The surface that this binder covers is mostly helical, a strip of hydrophobic side chains bordered by charged residues and loops. It belongs to a MAE-28990/MAE-18760-like HEPN domain-containing protein from Alphaproteobacteria.

Here is the target sequence: MDEEISRFMLLAARLEFFLVNLTHEFAHVDSETRVVRGVNWDQVGQSLEGIRPFEDFDFSKSGFQIFKDTIPQRLVAKNGGGLKWDSDEIKVSSWQVLLGRSYAQVRNNVAHGNKAQLSAPFTHDRTKDLLEAGHHLIHFIAGEYSSDESWSNAIQFS

And here is the starting design, a minibinder of 82 residues: SRLRRQLRAIAQGFNRSLEQLFKVYFAERRQIYDAADDLGDDDVDDALDRLYDGEQDAYDFIYDFNTRPFRAVLAELRREEQ

Co-folded model of the target and the binder:
């Protein structure tokens, strides 16, 4: 499991590095320091909508339909301190929600090392399913953008 | 071209830095889990939170360290290809 999570996190980091350097619009940039703070998933989702309308996309062959069907629970602070899992009832009806909520939540959840991560709702089988779907989603996004830039071969996704 | 080779070298350095970061992170995470029977649940959660915060800081540094030179070389490559 740790090897699978580490491999996913590395692949996710490569995608994030690629996207933030593809165009400034895909990056959260601090206006004062100009430091890149991560991927602007709303902007990536907007761009992807123009290429692959979400409503028309065939998720059944994508390998990442799980991100459309459910949003992974997120870790939130309890009122008395500590952490708990929170259910999210938001429907996934756009690339922005799929990327910014479902995918981003998997990235965050697998990075947390707390003991509660291995309880419900994150069984070993569910975590494996989410990591596999994440792998497919990362390759899909990389494929949509890598052929348009002469430098895209500088970042390996294989 | 020289500039494309520089881009690849920076991306490879970024990848190697992240591999090392995640190797250290998961080794330390395992140590916290191995000590869990001797710790209370709140103490385990606190240790994991500190580890995660440290990982986030290191990740941000690796990003910043590599993004600046990558963007600089990329800007030069785009000027040459005009």
């Amino acid at each position: 499991m740790d090897e699978e999570i580490s491999r996913f996190m590395l692949l996710a980091a490569r995608l994030e590095f690629f996207l933030v350097n593809l165009t400034h619009e895909f990056a959260h940039v601090d206006s004062e320091t100009r430091v890149v703070r991560g991927v602007n998933w709303d902007q990536v989702g907007q761009s992807l909508e123009g290429i692959r309308p979400f409503e028309d996309f065939d998720f059944s062959k994508s390998g990442f339909q799980i991100f459309k069907d459910t949003i992974p629970q997120r870790l939130v602070a309890k009122n008395g301190g500590g952490l708990k899992w929170d259910s999210d009832e938001i429907k996934v009806s756009s690339w922005q929600v799929l990327l910014g909520r479902s995918y981003a939540q998997v990235r965050n959840n697998v990075a947390h090392g707390n003991k509660a991560q291995l309880s419900a709702p994150f069984t070993h089988d569910r975590t494996k399913d989410l990591l596999e779907a994440g792998h497919h989603l990362i390759h899909f996004i990389a494929g949509e953008y890598s052929s348009d830039e002469s430098w895209s071969n500088a970042i390996q996704f294989s | 071209s020289r500039l494309r080779r520089q881009l690849r070298a920076i991306a490879q350095g970024f990848n190697r830095s992240l591999e090392q970061l995640f190797k250290v992170y998961f080794a330390e995470r395992r140590q916290i889990y191995d000590a869990a029977d001797d710790l209370g649940d709140d103490d385990v959660d606190d240790a994991l939170d500190r580890l995660y915060d440290g990982e986030q800081d290191a990740y941000d540094f690796i990003y910043d360290f590599n993004t600046r030179p990558f963007r600089a070389v990329l800007a030069e490559l785009r000027r040459e290809e005009q």

All the structures and binding outcomes that follow were computed, not measured.

The binder laid two helices against this surface. On helix 1, Phe14, Leu18, Phe22 and Phe26 followed the target from its Phe17, past Leu10 and Met9, to Asp2. On helix 2, Tyr63, Asn66 and Phe70 also met the target's Phe17. Each variant was made from the current lead, the best design up to that point, and compared with it.

We begin with F14A, on helix 1, where the binder's phenylalanine rested against the target's Phe17. The replacement was predicted to impair binding, and the starting design was kept. The variant could not be placed on the target with confidence, so there were no new contacts to read. Most likely, alanine's methyl group was too small to cover the surface that the ring had covered.

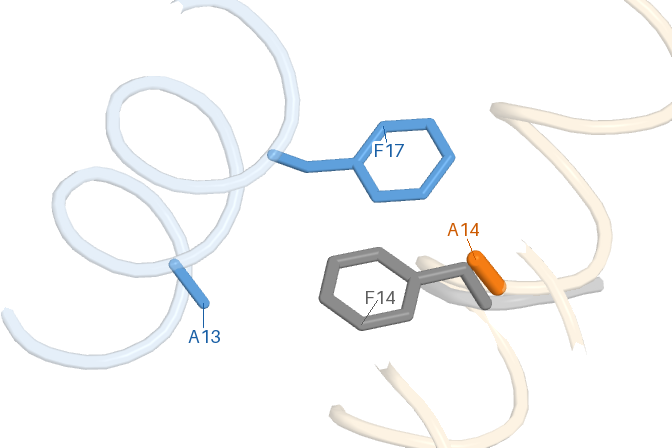
F14A beside the target's Ala13 and Phe17, with the old side chain in gray, the new one in orange and target residues in blue. Only one of the repeated predictions is pictured each time, with dashes for its possible hydrogen bonds; the text follows the consensus of the predictions, so the two can differ.

The next variant combined F22I and Y63T. Phe22 had lain against the target's Met9 and Leu10, while Tyr63 had touched its Glu16, Phe17 and Val20 and hydrogen-bonded to the Glu16 backbone. The predicted effect was strongly negative, and the pair was dropped. No reliable pose emerged. Trading a ring on each helix for a shorter, branched side chain probably removed too much packing, though the blame could not be divided.

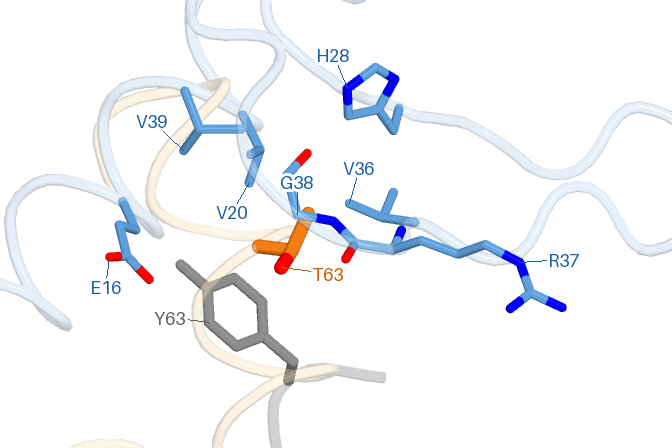
Y63T, laid onto the earlier design's pose, near target residues including Glu16, Val20 and Val36.

Then came Y33T, far along helix 1, where the tyrosine only grazed the target's Asn114. Binding was predicted to suffer, so the lead stayed as it was. Threonine made no lasting contact with the target, while the binder's Tyr63 picked up the target's Val36. These small shifts did not explain the result.

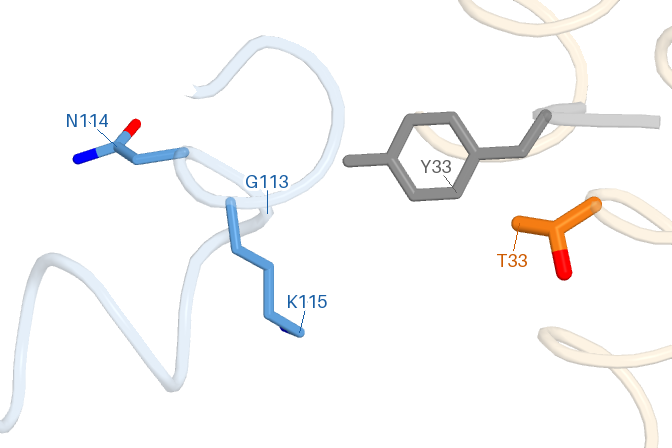
Y33T with the target's Gly113, Asn114 and Lys115.

On helix 2, N66L and F70Y were tried together. Both original residues touched the target's Phe17, and Phe70 also reached its Asn21 and Trp151. The pair was predicted to impair binding and was set aside. The variant's position on the target was uncertain. An added hydroxyl may have been unwelcome among the target's aromatic rings, but the leucine could equally have been responsible.

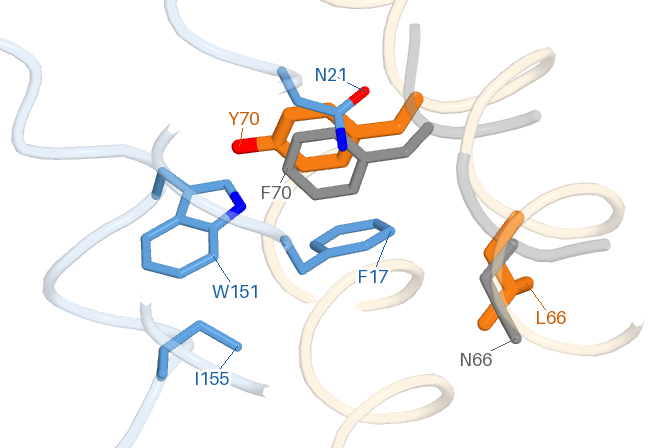
N66L and F70Y with the target's Phe17, Asn21, Trp151 and Ile155.

Y33R returned to the tyrosine that brushed the target's Asn114. The predicted effect was positive, and this variant became the current lead. Arg33 settled against Asn114, and elsewhere the binder's Leu74 gained contact with the target's Asn21. A long, flexible side chain may have suited this polar edge, though so modest a contact was thin evidence for a cause.

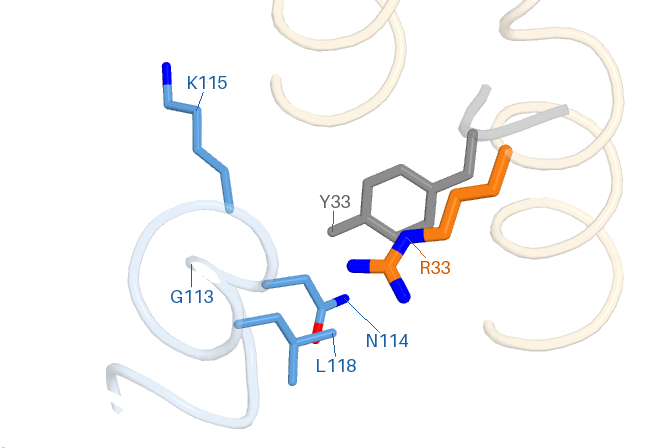
Y33R with the target's Gly113, Asn114, Lys115 and Leu118.

With Arg33 in place, N15D and L18I changed the middle of helix 1. Asn15 had leaned on the target's Arg14, and in this lead Leu18 had only skimmed its Leu10 and Ala13. Together the replacements were predicted to improve binding, and both were carried forward. Asp15 kept the contact with Arg14 and added a salt bridge, and Ile18 sat more firmly on Leu10 and Ala13. Meanwhile, the binder's Phe22 lost the target's Leu10, and Phe26 lost Met9. Aspartate is about the size of asparagine but offers a negative charge to the arginine, while isoleucine carries its bulk nearer the backbone than leucine does. Either could have supplied the gain.

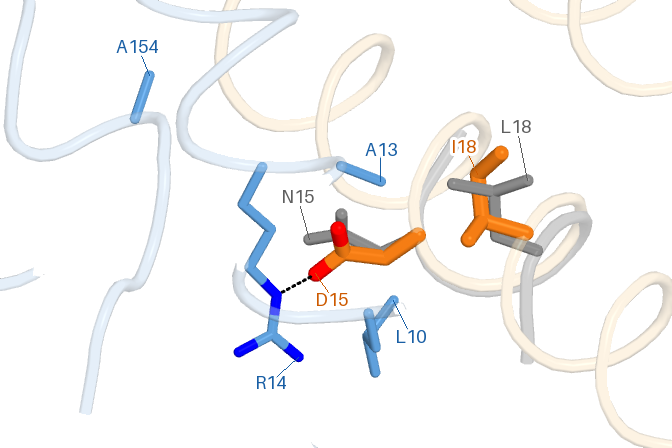
N15D and L18I with the target's Leu10, Ala13, Arg14 and Ala154.

F14Y added a hydroxyl to the binder ring that now lay on the target's Ala13 and Phe17. This was predicted to impair binding severely, and phenylalanine stayed. The tyrosine kept those contacts and even hydrogen-bonded to the Ala13 backbone, so the contacts alone did not account for the loss. Perhaps burying a polar group in a snug, hydrophobic spot cost more than the bond returned. Taken with the alanine result, this suggested a need for a large, nonpolar side chain.

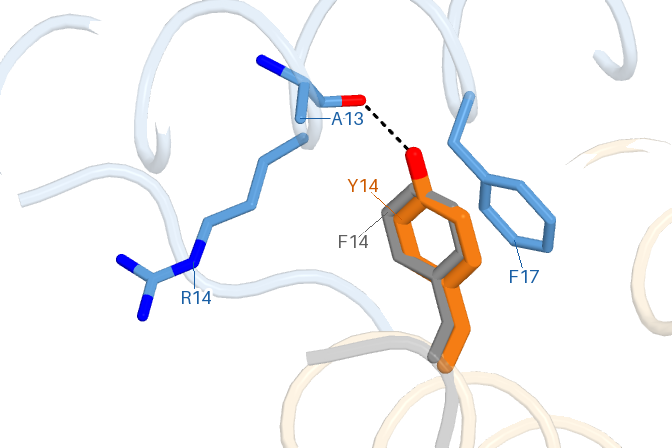
F14Y with the target's Ala13, Arg14 and Phe17.

Near the start of helix 1, R8T replaced an arginine that rested on the target's Ala154. Predicted binding was essentially unchanged, and the lead was retained. Threonine scarcely reached Ala154, while the binder's Tyr52 gained a hydrogen bond to the backbone of the target's His112. The arginine's contact probably contributed little.

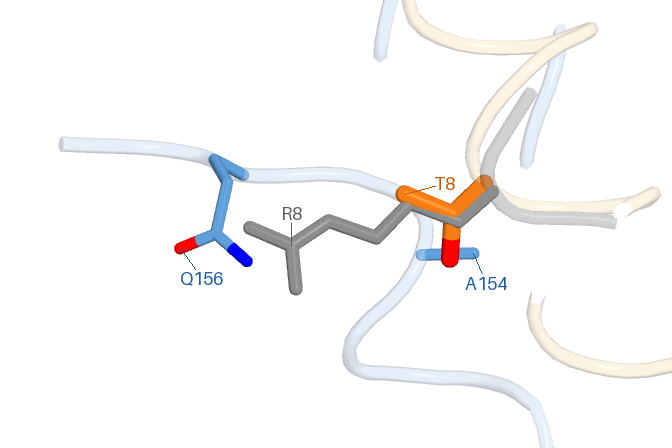
R8T with the target's Ala154 and Gln156.

R33Y put tyrosine back where the arginine, in the current lead, made only glancing contact with the target's Asn114. The predicted effect was neutral, so Arg33 remained. Tyr33 lay against Asn114 and hydrogen-bonded to it, and the binder's Tyr52 reached the target's Lys115. Notice that arginine's earlier advantage did not reappear, which suggests that it depended on the rest of the design.

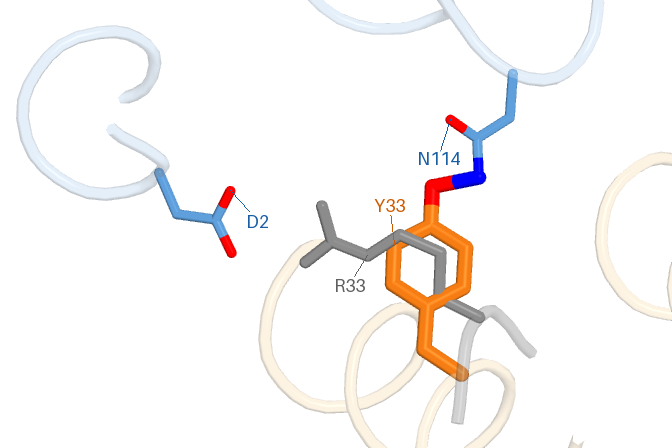
R33Y with the target's Asp2 and Asn114.

Over on helix 2, T67V swapped a hydroxyl for a methyl in a residue that lightly touched the target's Phe17, Asn21 and Val36. It made little difference to predicted binding and was not kept. Valine fitted more closely against Phe17 and Val36, but the binder's Arg78 lost its salt bridge to the target's Glu149. The two effects may have cancelled.

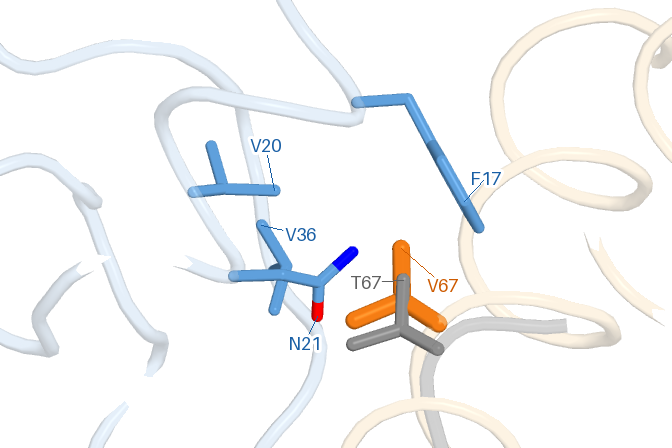
T67V with the target's Phe17, Val20, Asn21 and Val36.

E55L, also on helix 2, replaced a glutamate that had no persistent contact with the target. Binding was predicted to stay about the same, and the lead stood. Leucine found no partner either, so presumably its hydrophobic side chain had little to bury itself against.

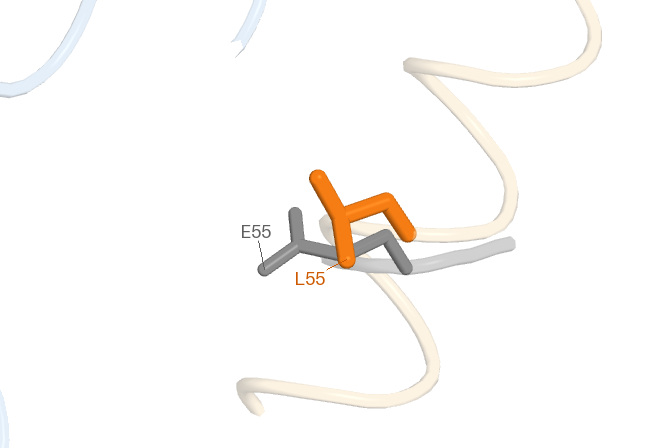
E55L, with no target residue near enough to be drawn.

F22R and F70R put an arginine on each helix. Phe22 had covered the target's Met9, and Phe70 its Phe17, Asn21 and Trp151. The predicted effect was negative and large, and neither replacement was retained. No dependable placement on the target was found. Charged groups are costly to take out of water, and these mostly hydrophobic sites probably offered little in return, although neither was tested alone.

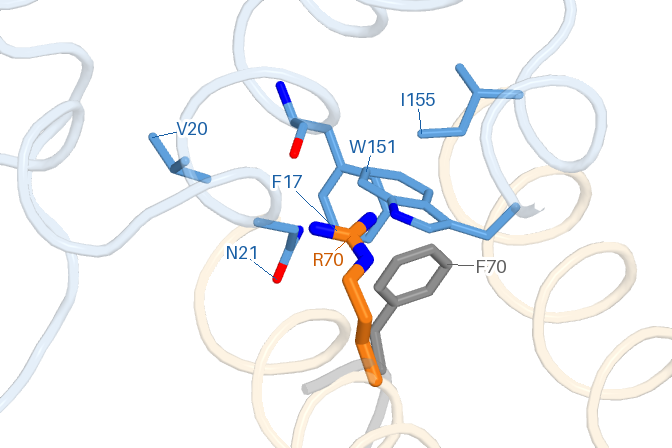
F70R, laid onto the earlier design's pose, with the target's Phe17, Val20, Asn21, Trp151 and Ile155.

Another pair was I18A and E55F. Ile18 had sat on the target's Leu10 and Ala13, whereas Glu55 had no regular partner. Predicted binding hardly moved, and the lead was unchanged. Ala18 just brushed Leu10, and Phe55 made no sustained contact. The binder's Phe22, however, now reached Leu10 and Ala13, possibly making up for the smaller residue. Farther along helix 1, Arg29 gained a hydrogen bond to the backbone of the target's Val110, and Arg30 lost a salt bridge to the target's Asp2.

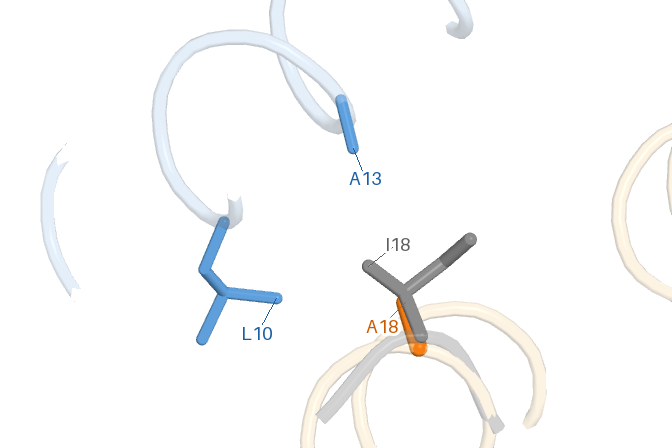
I18A with the target's Leu10 and Ala13.

R33E reversed the charge of the binder residue that grazed the target's Asn114. The predicted effect was negligible, and arginine was kept. Glutamate held no steady contact. Elsewhere, the binder's Asp15 gained contact with the target's Leu10, and its Arg29 lost a salt bridge to the target's Asp2. In this lead, charge at position 33 appeared to matter little.

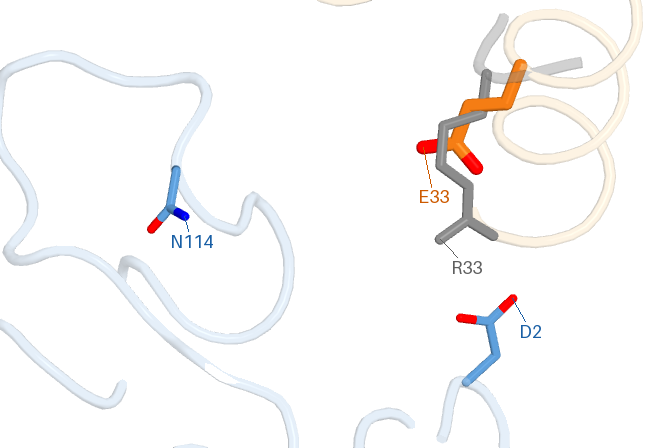
R33E with the target's Asp2 and Asn114.

Y63L revisited the helix 2 tyrosine, which in this lead touched the target's Glu16, Phe17 and Val20 and hydrogen-bonded to the backbone of Ala13 and Phe17. The replacement was predicted to improve binding, and the variant took over as the current lead. Leu63 gave up the hydrogen bonds and nestled against the target's Phe17 and Val36. Its neighbour Asp64 gained a hydrogen bond to the Val36 backbone, and the binder's Asp15 touched the target's Leu10. Leucine may have let helix 2 sit closer to the Val36 loop while supplying hydrophobic bulk that the earlier threonine lacked.

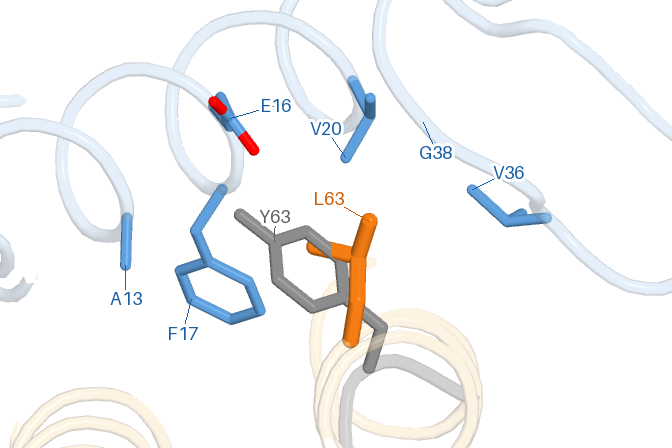
Y63L among target residues including Glu16, Phe17, Val20 and Val36.

L7Y enlarged a helix 1 residue that only skimmed the target's Trp151 and Ala154. Here the predicted effect was negative, so leucine stayed. Tyrosine made fuller contact with both, but the binder's Arg4 lost its packing and hydrogen bonds with the target's Ser150. The larger ring may have displaced a more useful interaction than it supplied.

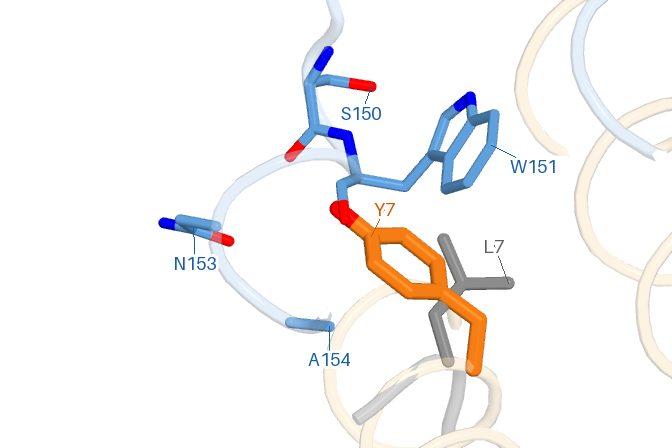
L7Y with the target's Ser150, Trp151, Asn153 and Ala154.

D15L was paired with F70W. Asp15 had touched the target's Leu10 and formed the salt bridge with Arg14, while Phe70 still lay among the target's Phe17, Asn21 and Trp151. This variant was predicted to impair binding greatly and was discarded. It gave no trustworthy pose. Leucine could not pair with the arginine's charge, and tryptophan may have been too bulky for its site, but their contributions could not be separated.

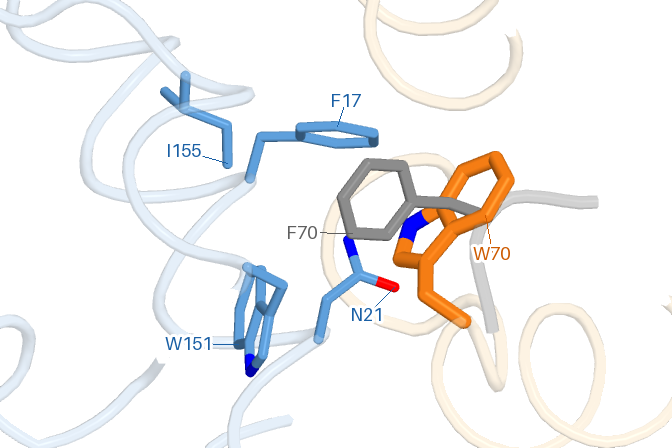
F70W, laid onto the earlier design's pose, with the target's Phe17, Asn21, Trp151 and Ile155.

The best design overall therefore carried N15D, L18I, Y33R and Y63L. It was predicted to bind far better than the start, with a confidently modelled interface.

Here is its sequence: SRLRRQLRAIAQGFDRSIEQLFKVYFAERRQIRDAADDLGDDDVDDALDRLYDGEQDAYDFILDFNTRPFRAVLAELRREEQ

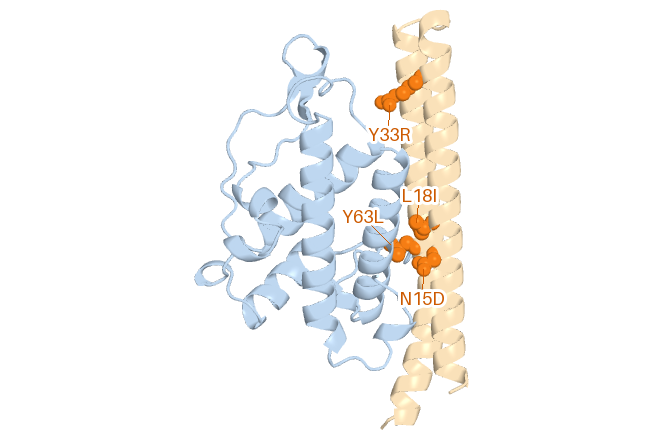
The whole final complex, with the target in pale blue, the binder in pale orange and the side chains that differ from the start as orange spheres.

So what did this target want from a binder? The predictions favored close, nonpolar packing around its Phe17, supplied by phenylalanine at binder position 14, leucine at 63 and phenylalanine at 70, with Phe22 covering the target's Met9. The evidence for positions 22 and 70 was less direct, since every replacement there came with a second change. The predictions also favored aspartate at 15, facing the target's Arg14, together with isoleucine at 18, though alanine at 18 was tolerated in one pairing. Around this core lay polar contacts, such as those from binder Arg4 to target Ser150 and from binder Asp64 to the target's Val36 backbone.

Binder positions 8, 55 and 67 tolerated the replacements tried, and 33 showed no consistent preference. What the predictions argued against was shrinking Phe14 or giving it a hydroxyl, putting a large ring at position 7, and placing charges at 22 and 70 together. On this surface, a well-fitting hydrophobic side chain could count for more than an extra hydrogen bond.